# Editing a nanobody against a subtilisin inhibitor domain

The target is a subtilisin inhibitor domain-containing protein from Saccharopolyspora.

Target sequence: MAALLLTPAMANATATTSHLTLTIASKNRAEEPRTVQLRCEPTGGTHPKAAEACKTLLAAGGNFDQIGQSQTGAQCTMVLRPVIASAHGTWQGKPVHFDKEFGNSCQATSNLGTVFDF

Starting nanobody, numbered sequentially along the chain: DVQLVESGGGLVQPGGSLRLSCAASGRTISDYLMGWFRQAPGKAREFVVAISPVDGTFDAVSLEGRFTISRDNAKNTVYLQINSLRPEDTAVYYCASAEIRDEIGVGSASDWDYWGQGTLVTVSS

Here is the predicted structure of the unmutated complex.
Amino acid sequence: MAALLLTPAMANATATTSHLTLTIASKNRAEEPRTVQLRCEPTGGTHPKAAEACKTLLAAGGNFDQIGQSQTGAQCTMVLRPVIASAHGTWQGKPVHFDKEFGNSCQATSNLGTVFDF
Amino acid sequence: DVQLVESGGGLVQPGGSLRLSCAASGRTISDYLMGWFRQAPGKAREFVVAISPVDGTFDAVSLEGRFTISRDNAKNTVYLQINSLRPEDTAVYYCASAEIRDEIGVGSASDWDYWGQGTLVTVSS
């Protein structure tokens, strides 16, 4: 067993932070989903735009349904390729479970902004 | 057997509004990509608007948002609201549906599986 320096109490410490697994997956195709880890306060994880994503989520109070109030002013491609955008984990110590289907990845990014721009 | 029946066409004045209906039978419209095309005399069939099972919409940019698609799943009916009617909107309007699959080119008529017989809209000049 690796001597990770800290006890199971570190799991409780991470419960007071924001740790999200974000996924974009094809609904109708058997392909690997795109997945990143996002940490906020402090910013971290594997998300390529983590700082911007954290700012967006902080402004929305961690509520994914309140993101994307910009109303998708840009027109997305004229292709139906359904995707599911998912977020699972904790936000400021509370559990997060979010799943939403979009007609394509452009519509997902237009509605959810930088958070799902990976 | 899927059947799509359009109604609501007619003669309208420029600047007016019109709502077309598309009643579907044989299939539940909430499981399909539903849409509207139109065909003016002597021209190719042209994409207007579409709505997916999750209510995401696709609009032809050239129509400047004057065309709105909606649906009523309880009535198994899709609607096309046309506002600010212009003489160039004169066409036969077709309801269409496509089975959901990996990818659909929404603006391509050949990607759509089922078609109604059409309803004529004439905008007086």
């Amino acid at each position: 067993m690796a001597a990770l320096l800290l006890t199971p109490a570190m799991a409780n410490a991470t419960a007071t932070t924001s740790h999200l697994t974000l996924t974009i997956a094809s609904k109708n195709r058997a392909e690997e989903p795109r997945t990143v880890q996002l940490r906020c306060e402090p910013t971290g994880g594997t998300h390529p735009k983590a700082a911007e994503a954290c700012k967006t989520l902080l402004a929305a109070g961690g509520n994914f349904d309140q993101i994307g109030q910009s109303q998708t002013g840009a027109q997305c491609t004229m292709v139906l390729r359904p995707v599911i955008a998912s977020a699972h984990g904790t936000w400021q110590g509370k559990p997060v479970h979010f799943d939403k289907e979009f007609g394509n990845s452009c519509q997902a990014t237009s509605n959810l902004g930088t958070v799902f721009d990976f | 057997d899927v059947q799509l029946v359009e109604s609501g066409g007619g003669l309208v004045q420029p600047g007016g509004s019109l709502r077309l209906s598309c009643a579907a039978s044989g299939r539940t419209i909430s499981d399909y990509l539903m849409g509207w095309f139109r065909q003016a005399p002597g021209k190719a069939r042209e994409f207007v608007v579409a709505i997916s099972p999750v209510d995401g919409t696709f609009d032809a940019v050239s129509l400047e948002g004057r065309f709105t698609i909606s649906r009523d799943n309880a009535k198994n009916t899709v609607y096309l609201q046309i506002n600010s009617l212009r003489p160039e909107d004169t066409a036969v309007y077709y309801c269409a549906s496509a089975e959901i699959r990996d990818e659909i080119g929404v603006g391509s008529a050949s990607d759509w599986d089922y078609w109604g017989q059409g309803t004529l809209v004439t905008v007086s000049s």

Every structure and binding outcome here is a computed prediction, not a measurement.

## Round 1: valine 54 to lysine

Would the binder bind better or worse with lysine at position 54?

Result: Far worse, by prediction. In CDR2, Val54 rests against target Glu101, whereas the lysine variant finds no reliable binding position. Opposite charges might have attracted, so lysine's length may be the problem.

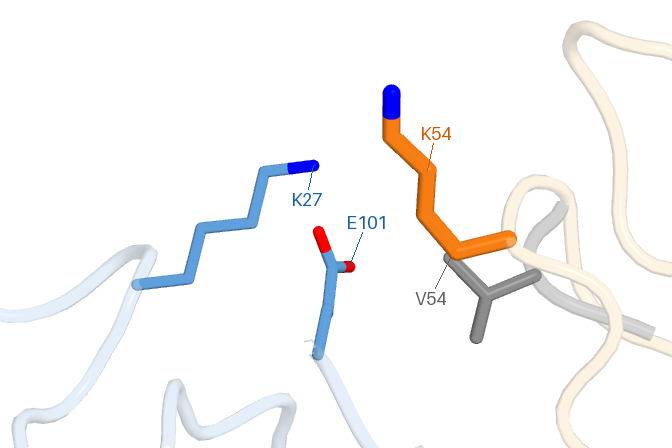
Valine 54 (gray) to lysine (orange), with target Lys27 and Glu101 (blue). In every panel, a dashed line is a polar contact in that particular model; the text follows the consensus of the predictions, so the two can differ.

## Round 2: phenylalanine 58 to proline

Does the Pro58 variant bind the target more tightly than the baseline?

Result: No, predicted binding is far weaker. Phe58 in CDR2 lies against target Met78, Val79, Leu80 and Gln107, and no convincing complex forms with proline. Losing the broad aromatic surface probably matters, and proline may also distort the backbone.

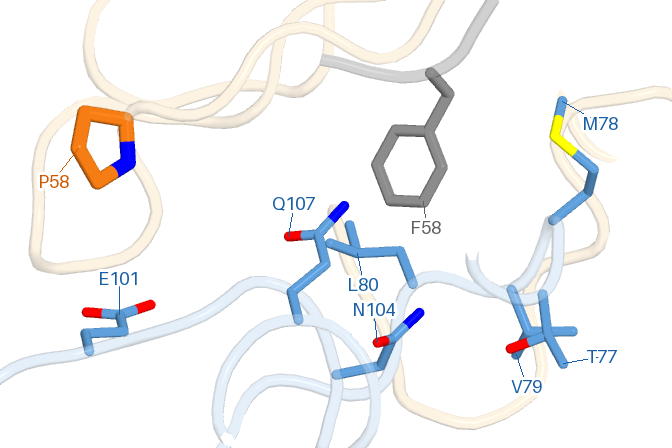
Phenylalanine 58 to proline, overlaid on the baseline pose, with target Met78, Val79, Leu80 and Gln107.

## Round 3: leucine 33 to threonine

What does threonine at binder position 33 do to the strength of the complex?

Result: It greatly weakens the modelled complex. Leu33 in CDR1 meets target Leu80, but the variant's placement is uncertain. Shorter, more polar threonine presumably covers that hydrophobic side chain poorly.

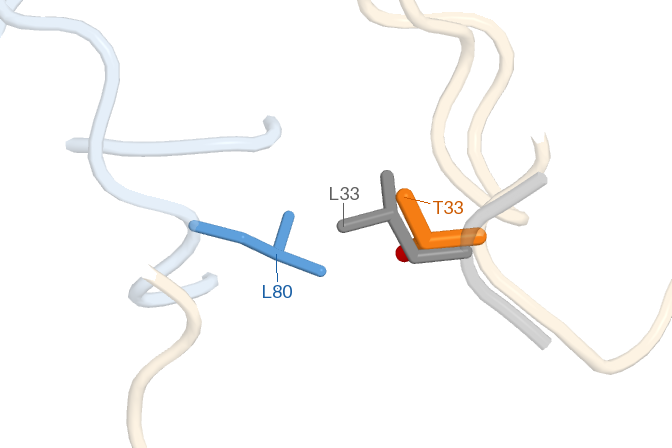
Leucine 33 to threonine, with target Leu80.

## Round 4: glycine 105 to aspartate

Would the binder bind better or worse with aspartate at position 105?

Result: Neither, predicted binding is similar. Both residues only graze target Met78, suggesting that this CDR3 position has room for a side chain but offers a charge no partner. The starting design remains the baseline.

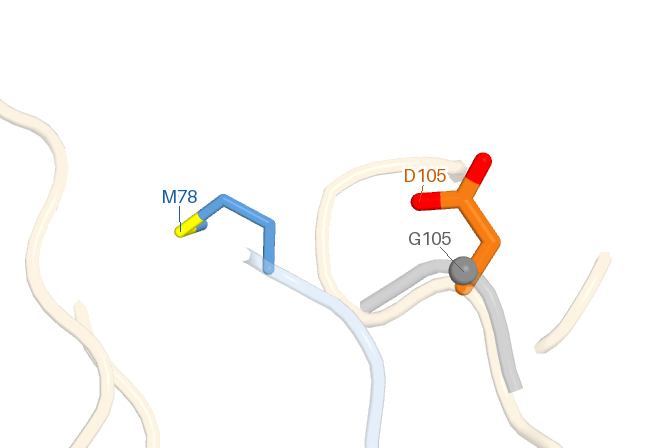
Glycine 105 to aspartate, with target Met78.

## Round 5: glutamate 103 to aspartate

Does the Asp103 variant bind more tightly than the baseline?

Result: No, computed binding is much weaker. Glu103 in CDR3 touches target Val79 and forms a salt bridge with target Arg81, while the variant has no dependable pose. Aspartate holds the same charge closer to the backbone, where it may be poorly accommodated.

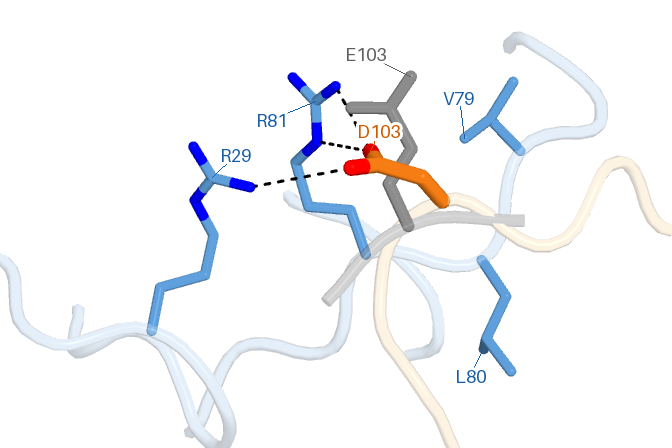
Glutamate 103 to aspartate, with target Arg29, Val79, Leu80 and Arg81.

## Round 6: phenylalanine 58 to valine, glutamate 103 to phenylalanine

What do these two binder edits do to the strength of the complex?

Result: They sharply weaken it in the prediction. No credible pose remains once the ring against target Met78 to Leu80 and the charge facing target Arg81 are both gone. Neither edit can be blamed alone.

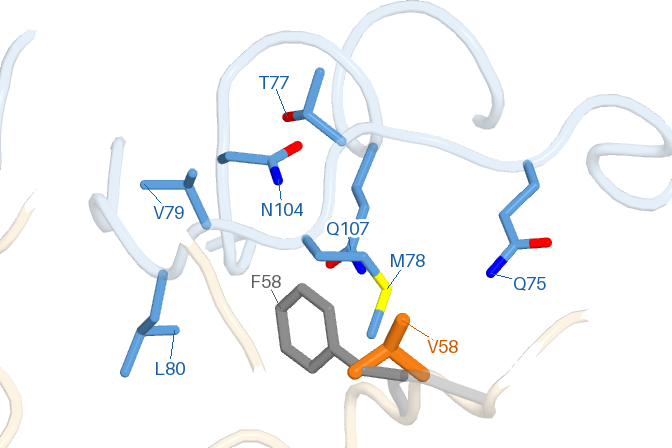
Phenylalanine 58 to valine, overlaid on the baseline pose, with target Met78, Val79, Leu80 and Gln107.

## Round 7: glycine 107 to aspartate

Would the binder bind better or worse with aspartate at position 107?

Result: Better, by prediction, and this becomes the baseline. Gly107 in CDR3 hardly reaches target Met78, whereas Asp107 settles against it. No salt bridge appears, so the gain may come from added contact or a less flexible loop.

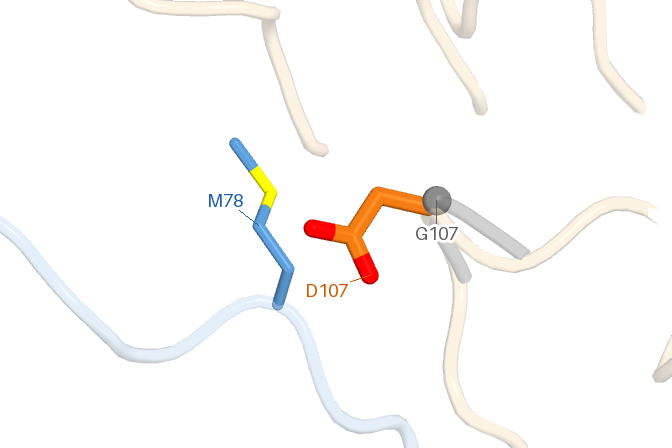
Glycine 107 to aspartate, with target Met78.

## Round 8: glycine 56 to asparagine

Does the Asn56 variant bind more tightly than the baseline?

Result: Yes, it is predicted to bind more tightly. Gly56 in CDR2 only brushes target Gln107. Asn56 lies against target Phe102 and Gly103 and hydrogen-bonds to the latter's backbone, so its amide seems well suited to this stretch. The edit joins the baseline.

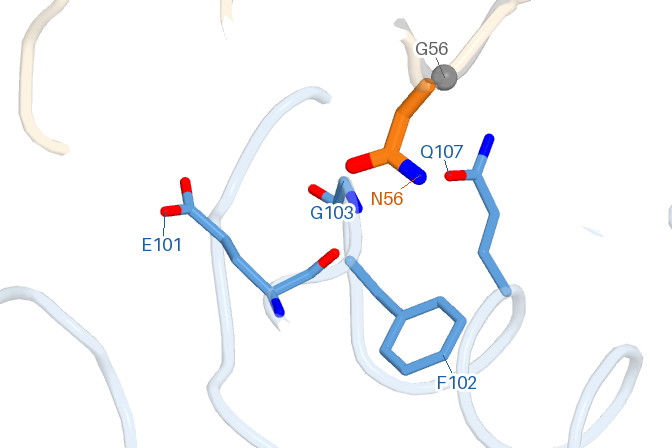
Glycine 56 to asparagine, with target Glu101, Phe102, Gly103 and Gln107.

## Round 9: aspartate 102 to glutamate

What does glutamate at binder position 102 do to the strength of the complex?

Result: Nothing notable is predicted. Asp102 in CDR3 contacts target Asn28, and the longer glutamate also reaches target Arg29. That contact brings no salt bridge and apparently adds little, so Asp102 stays.

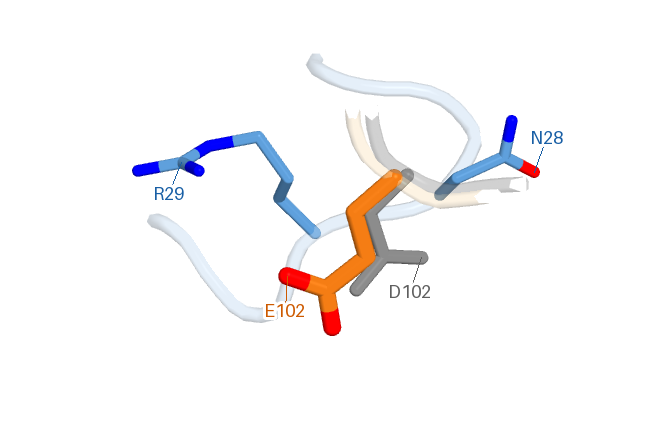
Aspartate 102 to glutamate, with target Asn28 and Arg29.

## Round 10: valine 54 to isoleucine, isoleucine 100 to arginine

Would the binder bind better or worse after both edits?

Result: Far worse, in the model. In the baseline, Val54 meets target Glu101 and Ile100 in CDR3 skims target Leu80, but the variant cannot be placed reliably. Extra bulk at 54, a charge near hydrophobic Leu80, or both could be responsible.

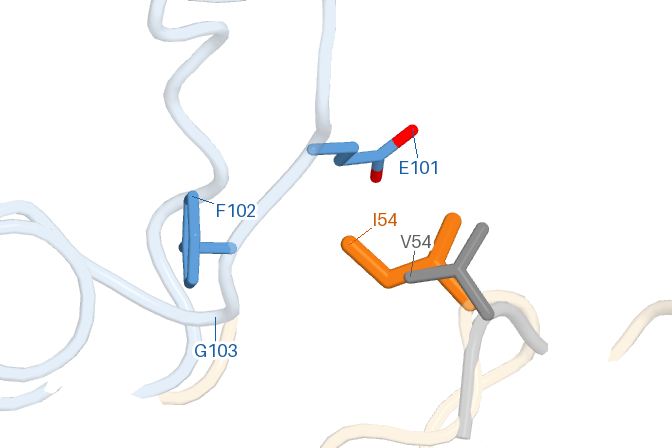
Valine 54 to isoleucine, overlaid on the baseline pose, with target Glu101, Phe102 and Gly103.

## Round 11: phenylalanine 58 to glutamate

Does the Glu58 variant bind more tightly than the baseline?

Result: No, binding is expected to be far weaker. Binder Phe58 now spans target Met78, Val79, Leu80, Gly103 and Gln107, and glutamate yields no trustworthy arrangement. Burying a carboxylate against this largely nonpolar patch is probably costly.

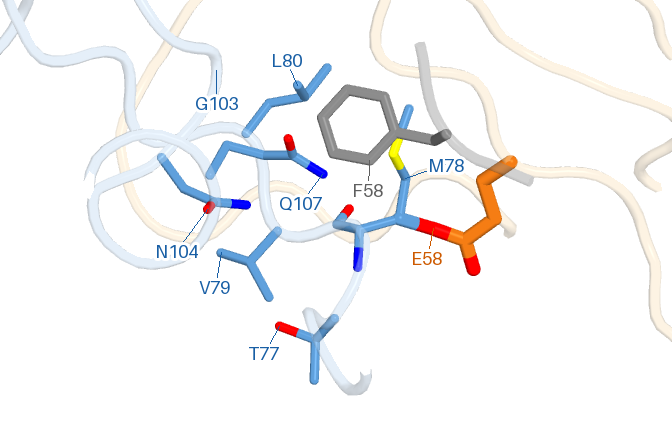
Phenylalanine 58 to glutamate, with target Met78, Val79, Leu80, Gly103 and Gln107.

## Round 12: serine 52 to glycine, asparagine 56 to glycine

What do these two CDR2 edits do to the strength of the complex?

Result: They weaken the modelled complex. Neither glycine keeps a steady contact, so the binder loses Ser52's light touch on target Leu80 and Asn56's hold on target Phe102 and Gly103. Round 8 suggests that losing asparagine contributes, while serine's share is unknown.

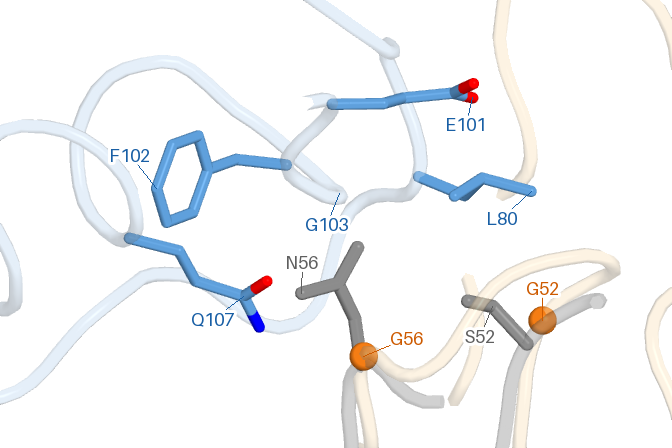
Serine 52 and asparagine 56 to glycine, with target Leu80, Phe102 and Gly103.

## Round 13: aspartate 59 to methionine

Would the binder bind better or worse with methionine at position 59?

Result: Neither, computed binding is similar. Both side chains make only glancing contact with target Met78, so this CDR2 position seems too peripheral for added hydrophobicity to help. Asp59 stays.

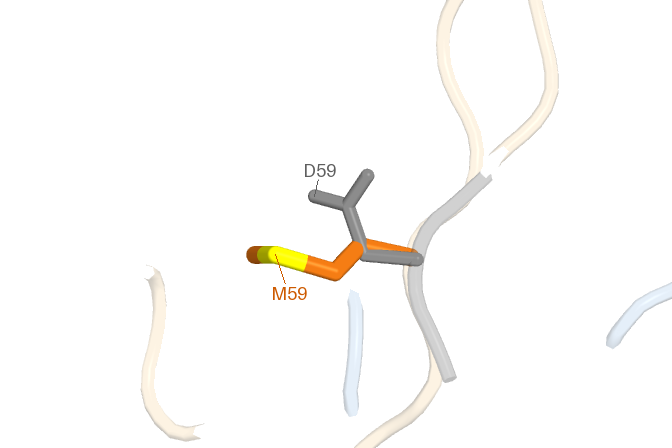
Aspartate 59 to methionine, with no target residue close enough to draw.

## Round 14: valine 54 to alanine, glycine 105 to leucine

Does this double variant bind more tightly than the baseline?

Result: Yes, tighter binding is predicted, and both edits are kept. Ala54 still meets target Glu101, while Leu105 lightly brushes target Met78 and Val79. Binder Ser52 now rests on target Leu80, and binder Asn56 gains a hydrogen bond to the backbone of target Glu101. Smaller alanine may let CDR2 settle closer, but neither edit is tested alone.

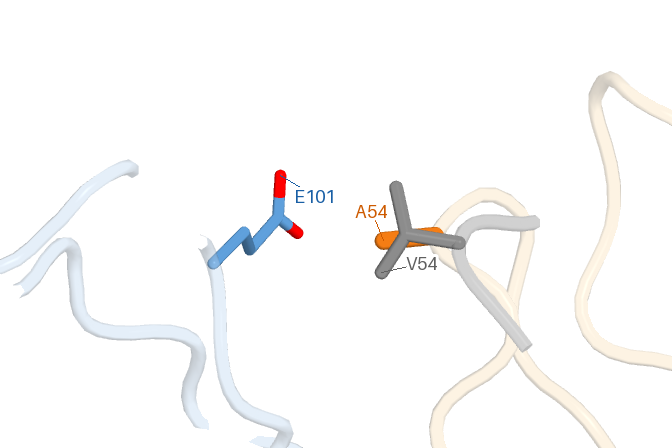
Valine 54 to alanine, with target Glu101.

## Round 15: valine 106 to tyrosine

What does tyrosine at binder position 106 do to the strength of the complex?

Result: It severely weakens the computed complex. Val106 in CDR3 nestles against target Met78, Val79 and Leu80, sharing a backbone hydrogen bond with Met78. The variant lacks a reliable pose, perhaps because the large ring prevents that close pairing.

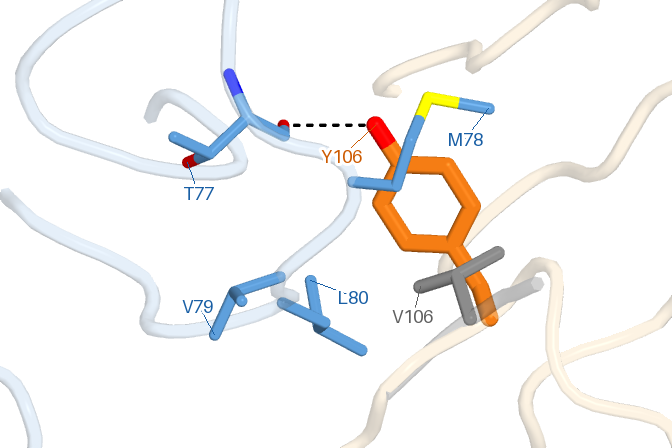
Valine 106 to tyrosine, with target Thr77, Met78, Val79 and Leu80.

## Round 16: aspartate 59 to methionine

With Ala54 and Leu105 in place, would the binder bind better or worse after this edit?

Result: Neither, the prediction is again similar. Either residue scarcely reaches target Met78, so the intervening edits seem to create no new opportunity here. The baseline is unchanged.

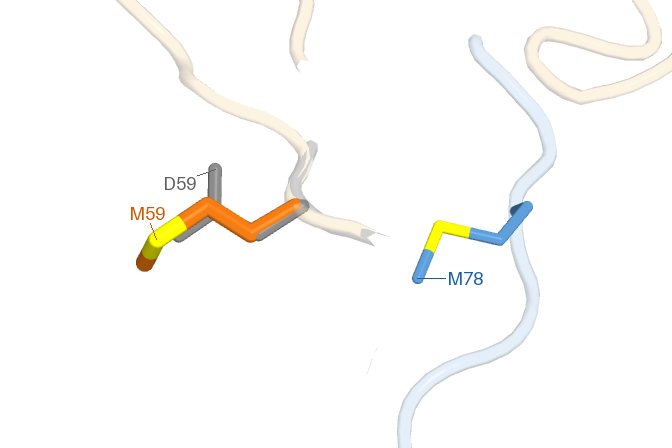
Aspartate 59 to methionine, with target Met78.

## Round 17: alanine 109 to proline

Does the Pro109 variant bind more tightly than the baseline?

Result: No, predicted binding is essentially unchanged. Neither residue makes lasting contact with the target, and this part of CDR3 apparently tolerates proline's rigidity. Ala109 stays.

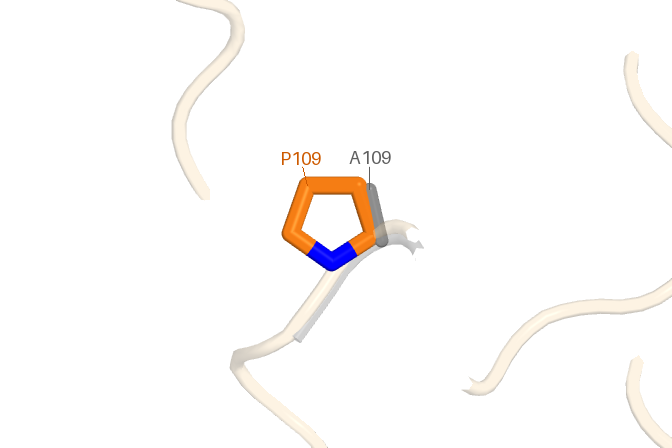
Alanine 109 to proline, with no target residue near enough to show.

## Round 18: glutamate 103 to proline

What does proline at binder position 103 do to the strength of the complex?

Result: Nothing notable in the model, and the edit is not kept. Glu103's salt bridge with target Arg81 and contact with target Val79 disappear, as does binder Ser52's packing against target Leu80. However, Pro103 leans on Arg81, and binder Asp102 gains salt bridges with target Arg29 and Arg81, which plausibly compensates.

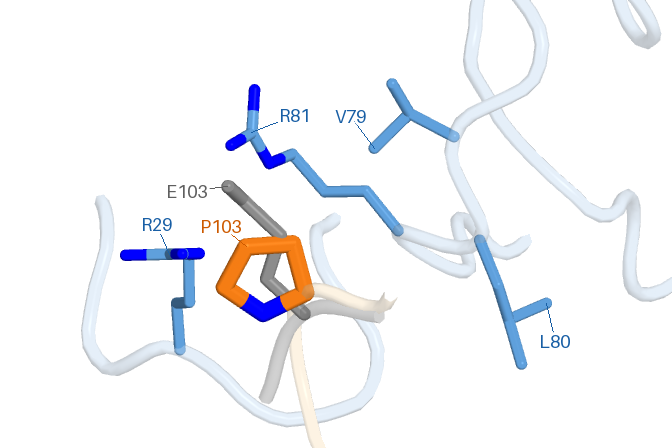
Glutamate 103 to proline, with target Arg29, Val79, Leu80 and Arg81.

## The final design and what the target favors

The best design comes from round 14 and carries valine 54 to alanine, glycine 56 to asparagine, glycine 105 to leucine and glycine 107 to aspartate. Its predicted binding is far better than the starting design's, with moderate confidence in the interface.

Final sequence: DVQLVESGGGLVQPGGSLRLSCAASGRTISDYLMGWFRQAPGKAREFVVAISPADNTFDAVSLEGRFTISRDNAKNTVYLQINSLRPEDTAVYYCASAEIRDEILVDSASDWDYWGQGTLVTVSS

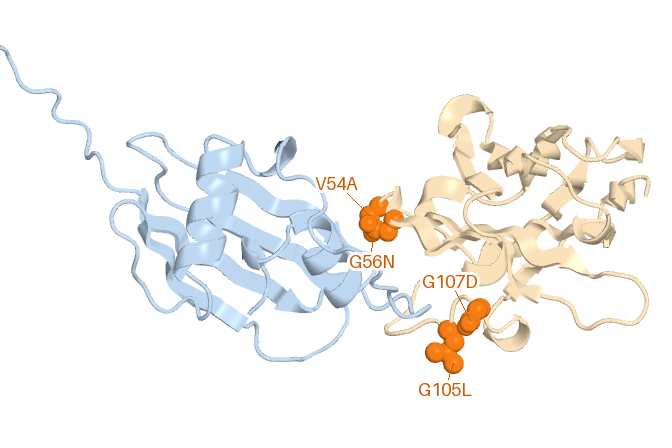
The final complex, with the target pale blue, the binder pale orange and the changed side chains as orange spheres.

The predictions favor hydrophobic cover for the target's Met78 to Leu80 loop, supplied by the binder's aromatic Phe58 and aliphatic Leu33, Ile104 and Val106. The last two also hydrogen-bond to that loop, backbone to backbone.

Around this core, they favor the binder's Asn56 amide against the backbone of target Glu101 and Gly103, its Asp107 against target Met78, and its small Ala54 together with Leu105. Target Arg81 appears to want an acidic partner, either binder Glu103 or, with proline there, Asp102.

The predictions argue against removing the binder's ring at 58, or placing threonine at 33, lysine at 54, aspartate at 103 or tyrosine at 106. Isoleucine at 54 combined with arginine at 100 also fares poorly.